Client: My target is a 4Fe-4S binding protein, possibly just one domain of it: MASAGFDKEFSLKRCEVFVNEEFCKGCGICVHFCPREAIVLSEDFNSKGVNVPVPAHMEKCTGCRLCELYCPDFAIAVQEVT

The starting design is an antibody Fv: VH: QVQLQQSRAELARPGASVKMSCKASGYDFTSYNMQWVKQRPGQALEWIGYIMPSNGATKNNQKFKDKATLTADKSSSTAYMQLSSLTSDDSAVYYCARSRGGIWYWGQGTTLTVSS VL: DIVLTQSPAILSVTPGDSVSLSCRASQSISSKLHWYQQRSHESPRLLITYATSLKSGIPSRFSGNGSGTDFTLNINSVETEDFGMYFCQQSRSNPKTFGGGTKLEIK

Folding the sequences together gives this model.
Amino acid sequence: MASAGFDKEFSLKRCEVFVNEEFCKGCGICVHFCPREAIVLSEDFNSKGVNVPVPAHMEKCTGCRLCELYCPDFAIAVQEVT
Amino acid sequence: QVQLQQSRAELARPGASVKMSCKASGYDFTSYNMQWVKQRPGQALEWIGYIMPSNGATKNNQKFKDKATLTADKSSSTAYMQLSSLTSDDSAVYYCARSRGGIWYWGQGTTLTVSS
Amino acid sequence: DIVLTQSPAILSVTPGDSVSLSCRASQSISSKLHWYQQRSHESPRLLITYATSLKSGIPSRFSGNGSGTDFTLNINSVETEDFGMYFCQQSRSNPKTFGGGTKLEIK
């Protein structure tokens, strides 16, 4: 149970998610595969006419980086804070 | 630090037009949408619409499509809202808000008084 | 348009009381409901995004729950700076709409 001892990761580990809207095509793959539902798709279009991911529930993020891994456009990144 | 500085209070006569501004600083102006909201005393806030500053495209509440015109100037990082054919119902506080999804950062508001 | 109905309209309490404010949507808005505070003569202040997520810098005595049509803002142990107006806002559908608000006032 790798997360138990340092599984204070919810309470001690903070992550931020950054979206590069110039690269994002709004495919929603990152939202679909986020196991913690920490990101959602925006209801508003950006200037490229797409719905980009929003880091709505960052308190749920574990820093697994699956969103980063699965993004075909390299438009999303995870950064640990603190 | 993010700051939205809205233009000063306006006094106008019925039938006139006004153009109010929302100057952004502390972030990349073209990377976020700019929302506009109307607040009359004792009434619920009303969404007017938003502008996408990088290309000037807008989404407007149908209720305001003939009342409000949204524009943006990238070189000055300023969003504008023009209200036309003013009536007493247009007397309100108007807010701009930078947005990404449901996460909004609000300006201080501009009060418009339409005196008949 | 999606109508948001807030209740009660006025809530009179003493500092230290715990309260719950209700927002009900006329149709499902999933979790796309946001809570605001507005003190007299101030801009709206975002408290809770997406029904449950506390915005950074907001005291932990605020919490939100709900999904679909029924949403609640909770304030545990009200402090004197908490008095003012509270409204909900939905972002599920355009036009975006706001509730009529609940005034939290000192008893």

How does it sit on the target?

Consultant: Every structure here, and every gain, loss or lack of change in binding, is a computed estimate rather than a measurement. Numbering runs sequentially along each chain.

The antibody gathers around the target loop from Val40 to Ser47. Heavy-chain Asn33 and Tyr50 hydrogen-bond to the backbone of target Phe45, while heavy-chain Gln35 and light-chain Lys96 hold target Asp44. Light-chain Lys32 forms a salt bridge with target Glu43, and heavy-chain Arg100 forms one with target Glu21. CDR-L2 lies against target Ala56 and His57.

Client: In the first round, does heavy-chain N33L/N55T with light-chain S91D help or hurt?

Consultant: It hurts predicted binding badly. In the starting design, heavy-chain Asn33 and Asn55 hydrogen-bond to the target backbone at Phe45 and Ser47 respectively, and light-chain Ser91 grazes target Glu43. The variant cannot be placed reliably, so the reasons are inferred: leucine's side chain cannot hydrogen-bond, and aspartate may repel Glu43. The start remains the incumbent, our best design so far.

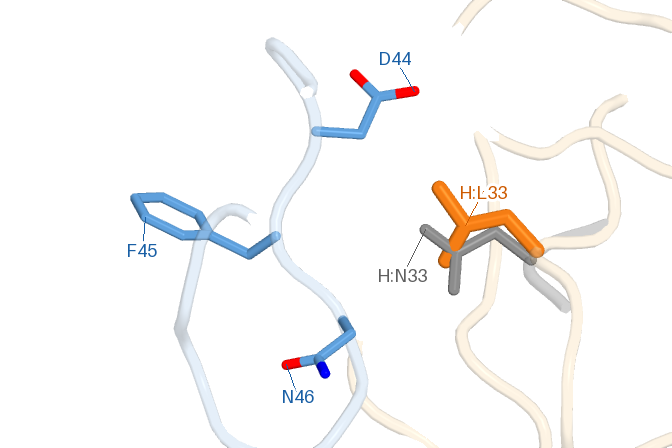
Heavy-chain N33L overlaid on the starting pose, with the old side chain gray, the new one orange, and target Asp44, Phe45 and Asn46 blue. Here and below, any dashes link polar atoms that lie close in one sampled model; a bond that most other predictions lack is treated as absent in the text.

Client: Would you expect heavy-chain S99R with light-chain S91H to destabilise the complex?

Consultant: Yes, it is likely much destabilised. Heavy-chain Ser99 has no lasting target contact, and light-chain Ser91 only brushes target Glu43. No dependable binding mode emerges, perhaps because these small serines leave too little room for larger replacements.

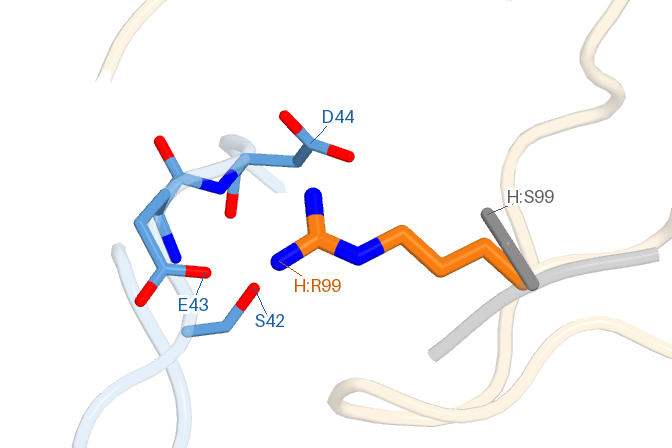
Heavy-chain S99R overlaid on the starting pose, near target Ser42, Glu43 and Asp44.

Client: Explain what heavy-chain M52I with light-chain K32Y/N94Q does to binding.

Consultant: It enhances predicted binding, and all three mutations enter the new incumbent. Light-chain Tyr32 gives up lysine's salt bridge to target Glu43, but rests against Val40 and Glu43 and hydrogen-bonds to the Leu41 backbone. Heavy-chain Ile52 covers target Phe45, Asn46 and Ser47 as methionine does, and light-chain position 94 still only skims target Asp44. Tyrosine's ring and hydroxyl offer a plausible explanation, though its effect is not isolated.

In this incumbent, light-chain Tyr50 and Ser91 also hydrogen-bond to target Glu43, and light-chain Ser31 to target His57.

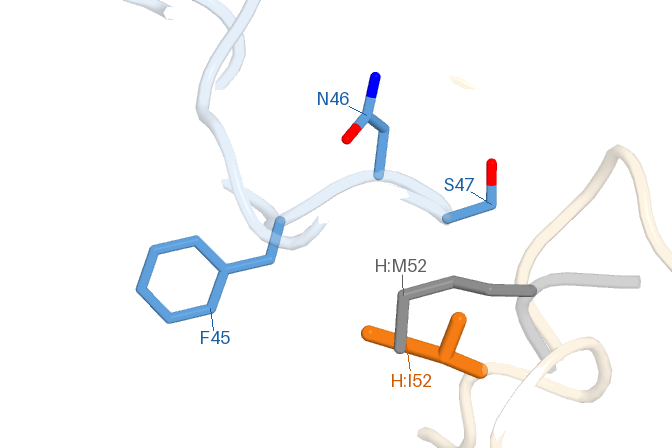
Heavy-chain M52I beside target Phe45, Asn46 and Ser47.

Client: Would heavy-chain G101N with light-chain Y32F/K96R bind less well than that incumbent?

Consultant: Yes, far less well in the predictions, with no trustworthy placement. Phenylalanine lacks the hydroxyl that light-chain Tyr32 offers to target Leu41. Arginine keeps the charge of light-chain Lys96 but may fit target Asp44 differently, and heavy-chain Asn101 adds bulk where glycine brushes target Ser42 and Glu43. Any of these could contribute.

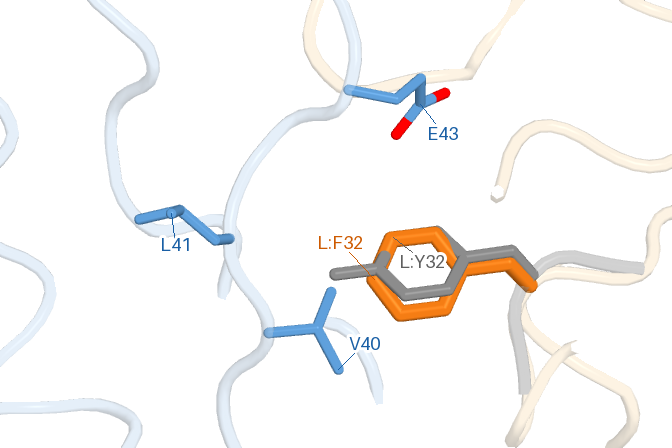
Light-chain Y32F overlaid on the incumbent's pose, near target Val40, Leu41 and Glu43.

Client: Describe how heavy-chain N55A with light-chain Y50G/S53T binds compared with the incumbent.

Consultant: It is predicted to bind much more weakly, and its contacts are unresolved. Light-chain Tyr50 lies across target Val40, Val54 and Ala56 while bonding to Glu43, so losing that whole side chain is my main suspect. Threonine might also disturb the bond from light-chain Ser53 to the target Ala56 backbone. Heavy-chain Asn55 by now hardly reaches target Ser47.

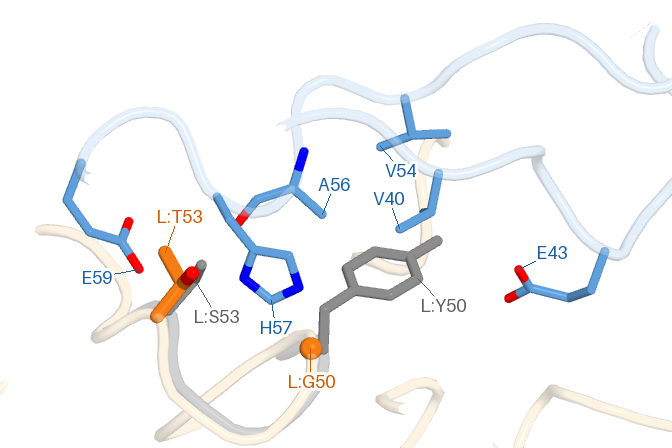
Light-chain Y50G/S53T overlaid on the incumbent's pose, near target Val40, Glu43, Val54 and Ala56.

Client: Does heavy-chain I52V with light-chain S91Y help or hurt?

Consultant: It hurts computed binding greatly, leaving no credible pose. Valine shortens the heavy-chain side chain covering target Phe45 through Ser47. Light-chain Ser91 sits against target Glu43 and bonds to it, so a tyrosine ring there may crowd the loop.

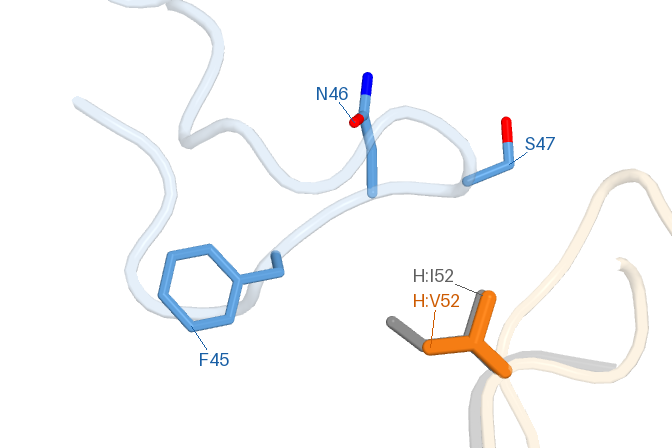
Heavy-chain I52V overlaid on the incumbent's pose, near target Phe45, Asn46 and Ser47.

Client: Would heavy-chain N33M with light-chain Y50P destabilise the complex?

Consultant: Yes, severe destabilisation is predicted, and the new geometry is uncertain. Methionine cannot reproduce the bond from heavy-chain Asn33 to the target Phe45 backbone. Proline removes the light-chain ring covering target Val40, Val54 and Ala56, and may distort CDR-L2.

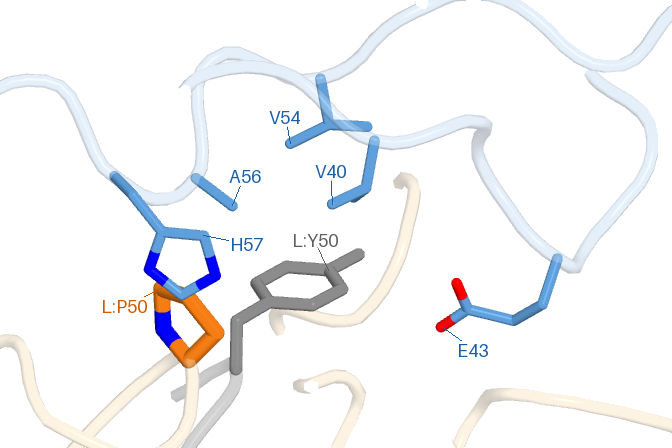
Light-chain Y50P overlaid on the incumbent's pose, near target Val40, Glu43, Val54 and Ala56.

Client: What does light-chain S53M/S91K do to binding?

Consultant: It impairs modelled binding. Light-chain Met53 touches target Ala56 but loses serine's backbone hydrogen bond. Light-chain Lys91 scarcely meets target Glu43, where serine both packs and bonds. An opposite charge nearby does not guarantee a salt bridge, and the two lost bonds probably explain the decline.

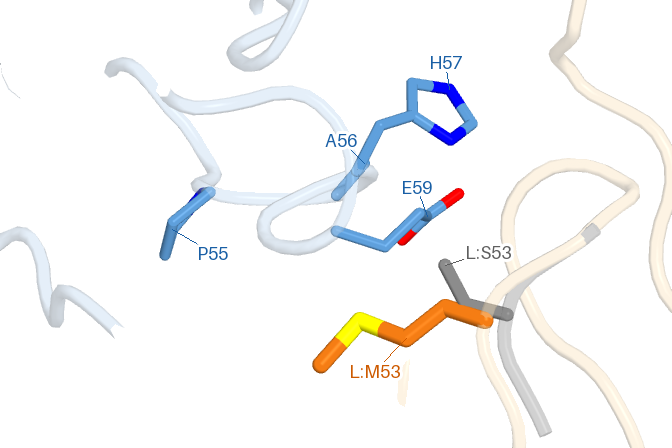
Light-chain S53M beside target Pro55, Ala56, His57 and Glu59.

Client: Would heavy-chain Y50R/R100M with light-chain S53N bind less well than the incumbent?

Consultant: Yes, it is expected to bind far less well. Heavy-chain Tyr50 leans on target Asp44 and bonds to the Phe45 backbone, a fit arginine may not match. Methionine cannot keep the salt bridge from heavy-chain Arg100 to target Glu21, and the light-chain bond to target Ala56 is also at risk. The variant's placement is too uncertain to confirm any of this.

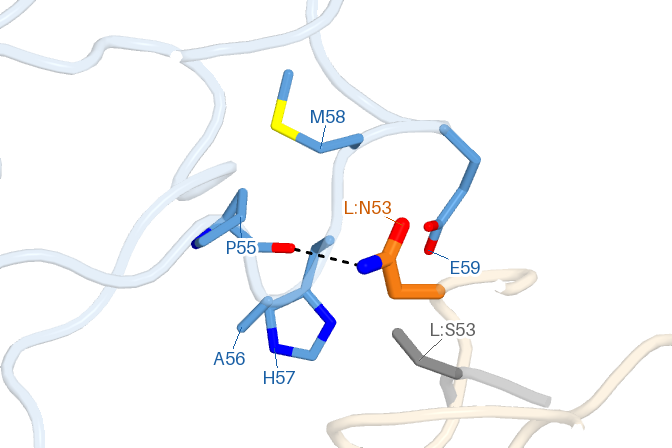
Light-chain S53N beside target Ala56, His57 and Glu59.

Client: How does heavy-chain S99D with light-chain S31L/Y50R compare with the incumbent?

Consultant: Its predicted binding is much weaker, without a settled pose. On the light chain, leucine cannot make serine's bond to target His57, and arginine probably suits the nonpolar target patch around Val40 less well than tyrosine. Heavy-chain Ser99 just reaches target Asp44, so aspartate there may be repelled.

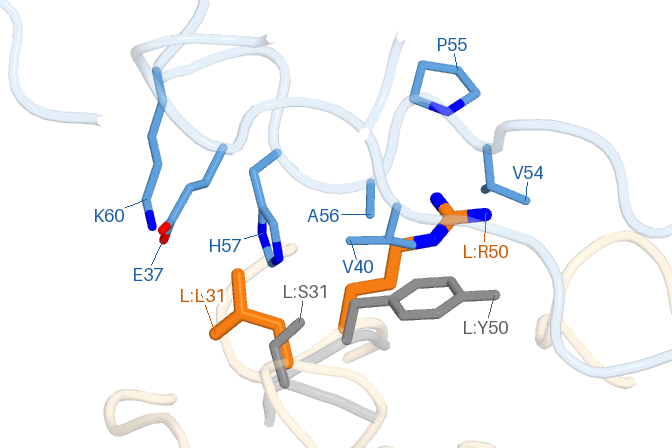
Light-chain S31L/Y50R overlaid on the incumbent's pose, near target Val40, Val54, Ala56 and His57.

Client: In the next round, does heavy-chain Y50F/N55D help or hurt?

Consultant: It hurts sharply in the predictions, and no reliable contacts can be assigned. Phenylalanine keeps the ring that meets target Asp44 but lacks the hydroxyl for bonding to the Phe45 backbone. That suggests the hydroxyl matters, although heavy-chain Asp55, near target Ser47, also brings negative charge toward an acidic loop.

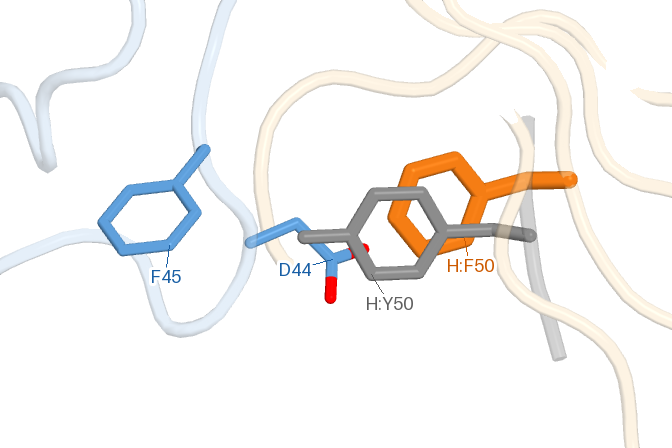
Heavy-chain Y50F beside target Asp44 and Phe45.

Client: Would you expect heavy-chain Y50L/I52H with light-chain Y50H to destabilise the complex?

Consultant: Yes, it is likely less stable. Heavy-chain Leu50 loses the bond to target Phe45 and only grazes Asp44. Heavy-chain His52 gains a bond to the target Ser47 backbone but stops covering Phe45. Light-chain His50 retains target Val40 and Ala56 while losing Val54 and the Glu43 bond. One new bond apparently cannot repay those losses.

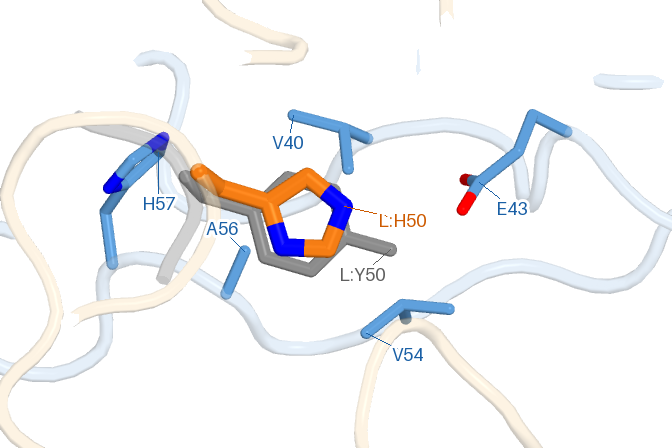
Light-chain Y50H beside target Val40, Glu43, Val54 and Ala56.

Client: Explain the effect of heavy-chain Q35Y with light-chain S91H.

Consultant: It greatly impairs predicted binding. Heavy-chain Gln35 and light-chain Ser91 hydrogen-bond to target Asp44 and Glu43 respectively. Rings may be too bulky to serve these neighbouring acids, though there is no convincing structure to check.

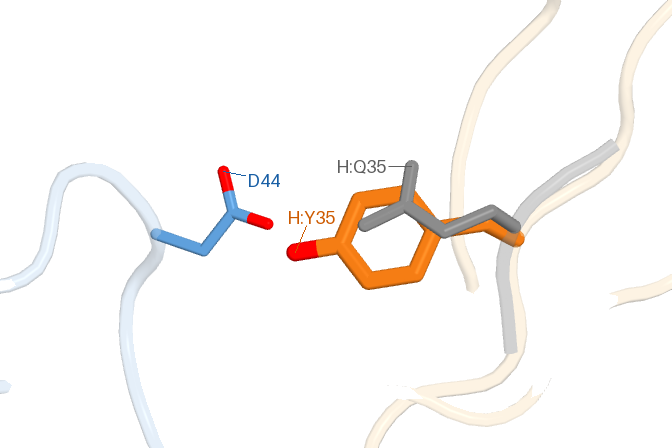
Heavy-chain Q35Y overlaid on the incumbent's pose, near target Asp44.

Client: Would light-chain S31V/Y32L bind less well than the incumbent?

Consultant: Yes, far less well as modelled, with its position unresolved. Both mutations remove hydroxyls, one bonded to target His57 and the other to the target Leu41 backbone. Purely nonpolar side chains seem a poor substitute along this edge.

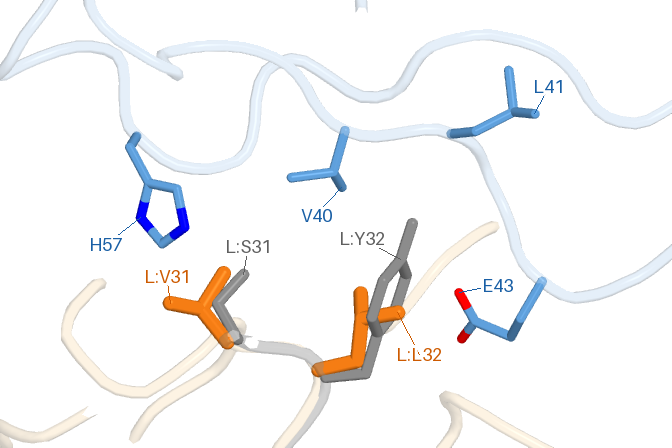
Light-chain S31V/Y32L overlaid on the incumbent's pose, near target Val40, Leu41, Glu43 and His57.

Client: Describe how heavy-chain I52M with light-chain Y32K binds relative to the incumbent.

Consultant: It is predicted to bind more weakly. Both mutations restore starting residues. Heavy-chain Met52 now covers only target Phe45. Light-chain Lys32 regains its salt bridge to target Glu43 but loses Val40 and the Leu41 bond, and light-chain Ser91 loses its own bond to Glu43. This supports the isoleucine and tyrosine as a pair, without separating them.

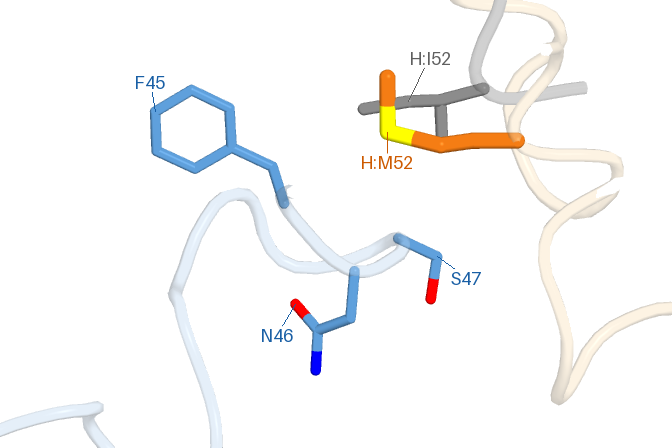
Heavy-chain I52M beside target Phe45, Asn46 and Ser47.

Client: Does heavy-chain R100Y/G101R help or hurt?

Consultant: It helps predicted binding, and this variant becomes the incumbent. Heavy-chain Tyr100 replaces the salt bridge to target Glu21 with packing and a hydrogen bond. Heavy-chain Arg101 takes over that bridge, bonds to the target Val19 backbone and lies against target Val54. Glycine makes almost no contact, so arginine's added reach plausibly drives the gain, although the mutations come together.

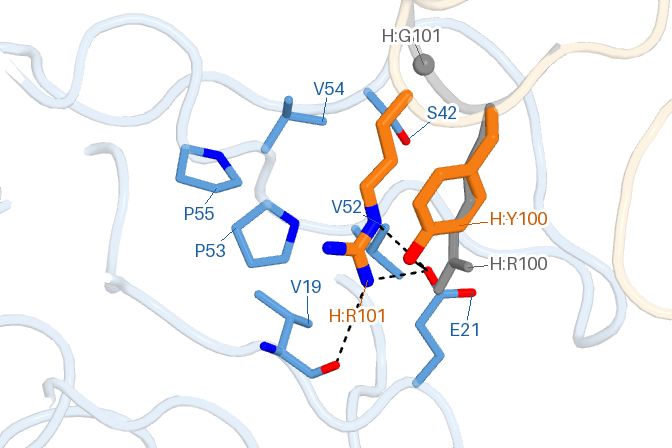
Heavy-chain R100Y/G101R beside target Val19, Glu21 and Val54.

Client: Would heavy-chain Y50T/G102A with light-chain Y32K destabilise that complex?

Consultant: Yes, it is likely far less stable, and no clear pose emerges. Two tyrosines that bond to target backbone disappear: the heavy-chain one at target Phe45 and the light-chain one at target Leu41. Heavy-chain Gly102 has no persistent contact, though alanine could alter the shape of CDR-H3.

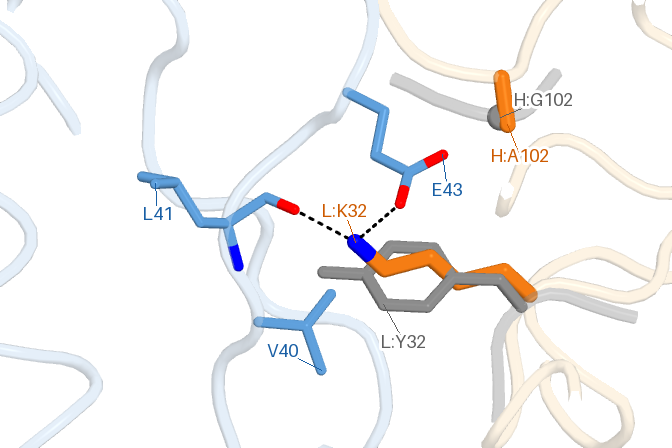
Light-chain Y32K and heavy-chain G102A, with target Val40, Leu41 and Glu43.

Client: Explain what heavy-chain A57N/Y100R does to binding.

Consultant: It enhances computed binding, and both mutations are kept. Heavy-chain Arg100 trades tyrosine's packing and hydrogen bond for a salt bridge, so two arginines now engage target Glu21, which may explain the gain. Heavy-chain position 57 makes no steady contact before or after, so the contacts cannot explain any part it plays.

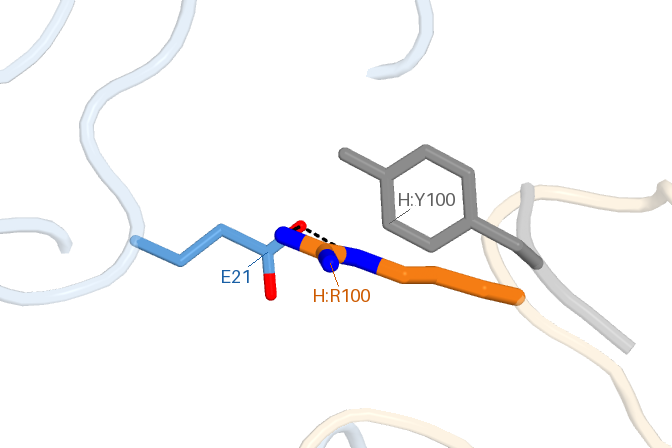
Heavy-chain Y100R beside target Glu21.

Client: Which design is best overall?

Consultant: The one from that round: VH: QVQLQQSRAELARPGASVKMSCKASGYDFTSYNMQWVKQRPGQALEWIGYIIPSNGNTKNNQKFKDKATLTADKSSSTAYMQLSSLTSDDSAVYYCARSRRGIWYWGQGTTLTVSS VL: DIVLTQSPAILSVTPGDSVSLSCRASQSISSYLHWYQQRSHESPRLLITYATSLKSGIPSRFSGNGSGTDFTLNINSVETEDFGMYFCQQSRSQPKTFGGGTKLEIK

It carries heavy-chain M52I/A57N/G101R and light-chain K32Y/N94Q. It is predicted to bind far better than the start, with moderate confidence in the modelled interface.

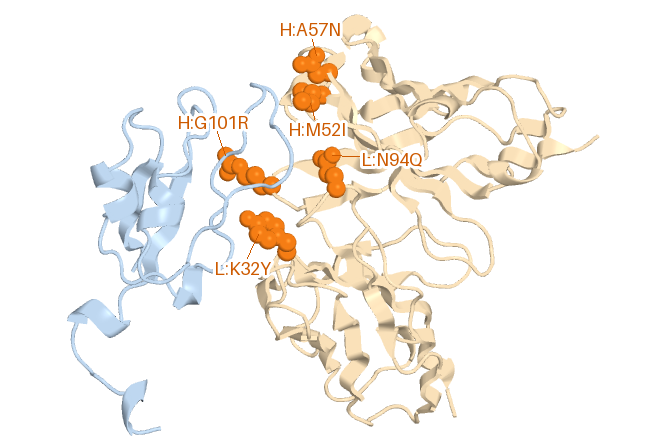
The whole final complex, with the target pale blue, the binder pale orange and side chains that differ from the start as orange spheres.

Client: What does this target want from a binder?

Consultant: The predictions favor a distinct partner for each of three target acids. Glu21 takes positive charge from heavy-chain Arg100 and Arg101. Asp44 takes light-chain Lys96 and polar heavy-chain Gln35. Glu43 takes neutral hydroxyls from light-chain Tyr50 and a small Ser91.

They also favor hydrogen bonds to the target backbone: heavy-chain Asn33 and Tyr50 to Phe45, light-chain Tyr32 to Leu41, and light-chain Ser53 to Ala56. Nonpolar cover comes from heavy-chain Ile52 on target Phe45 and the light-chain Tyr50 ring on target Val40, Val54 and Ala56.

Since every round combines mutations, the case for any single residue is an inference. With that caution, the predictions argue against replacing those three tyrosines, putting bulk or charge at light-chain position 91, swapping hydrogen-bonding side chains for nonpolar ones, or adding acids near the target's acidic loop.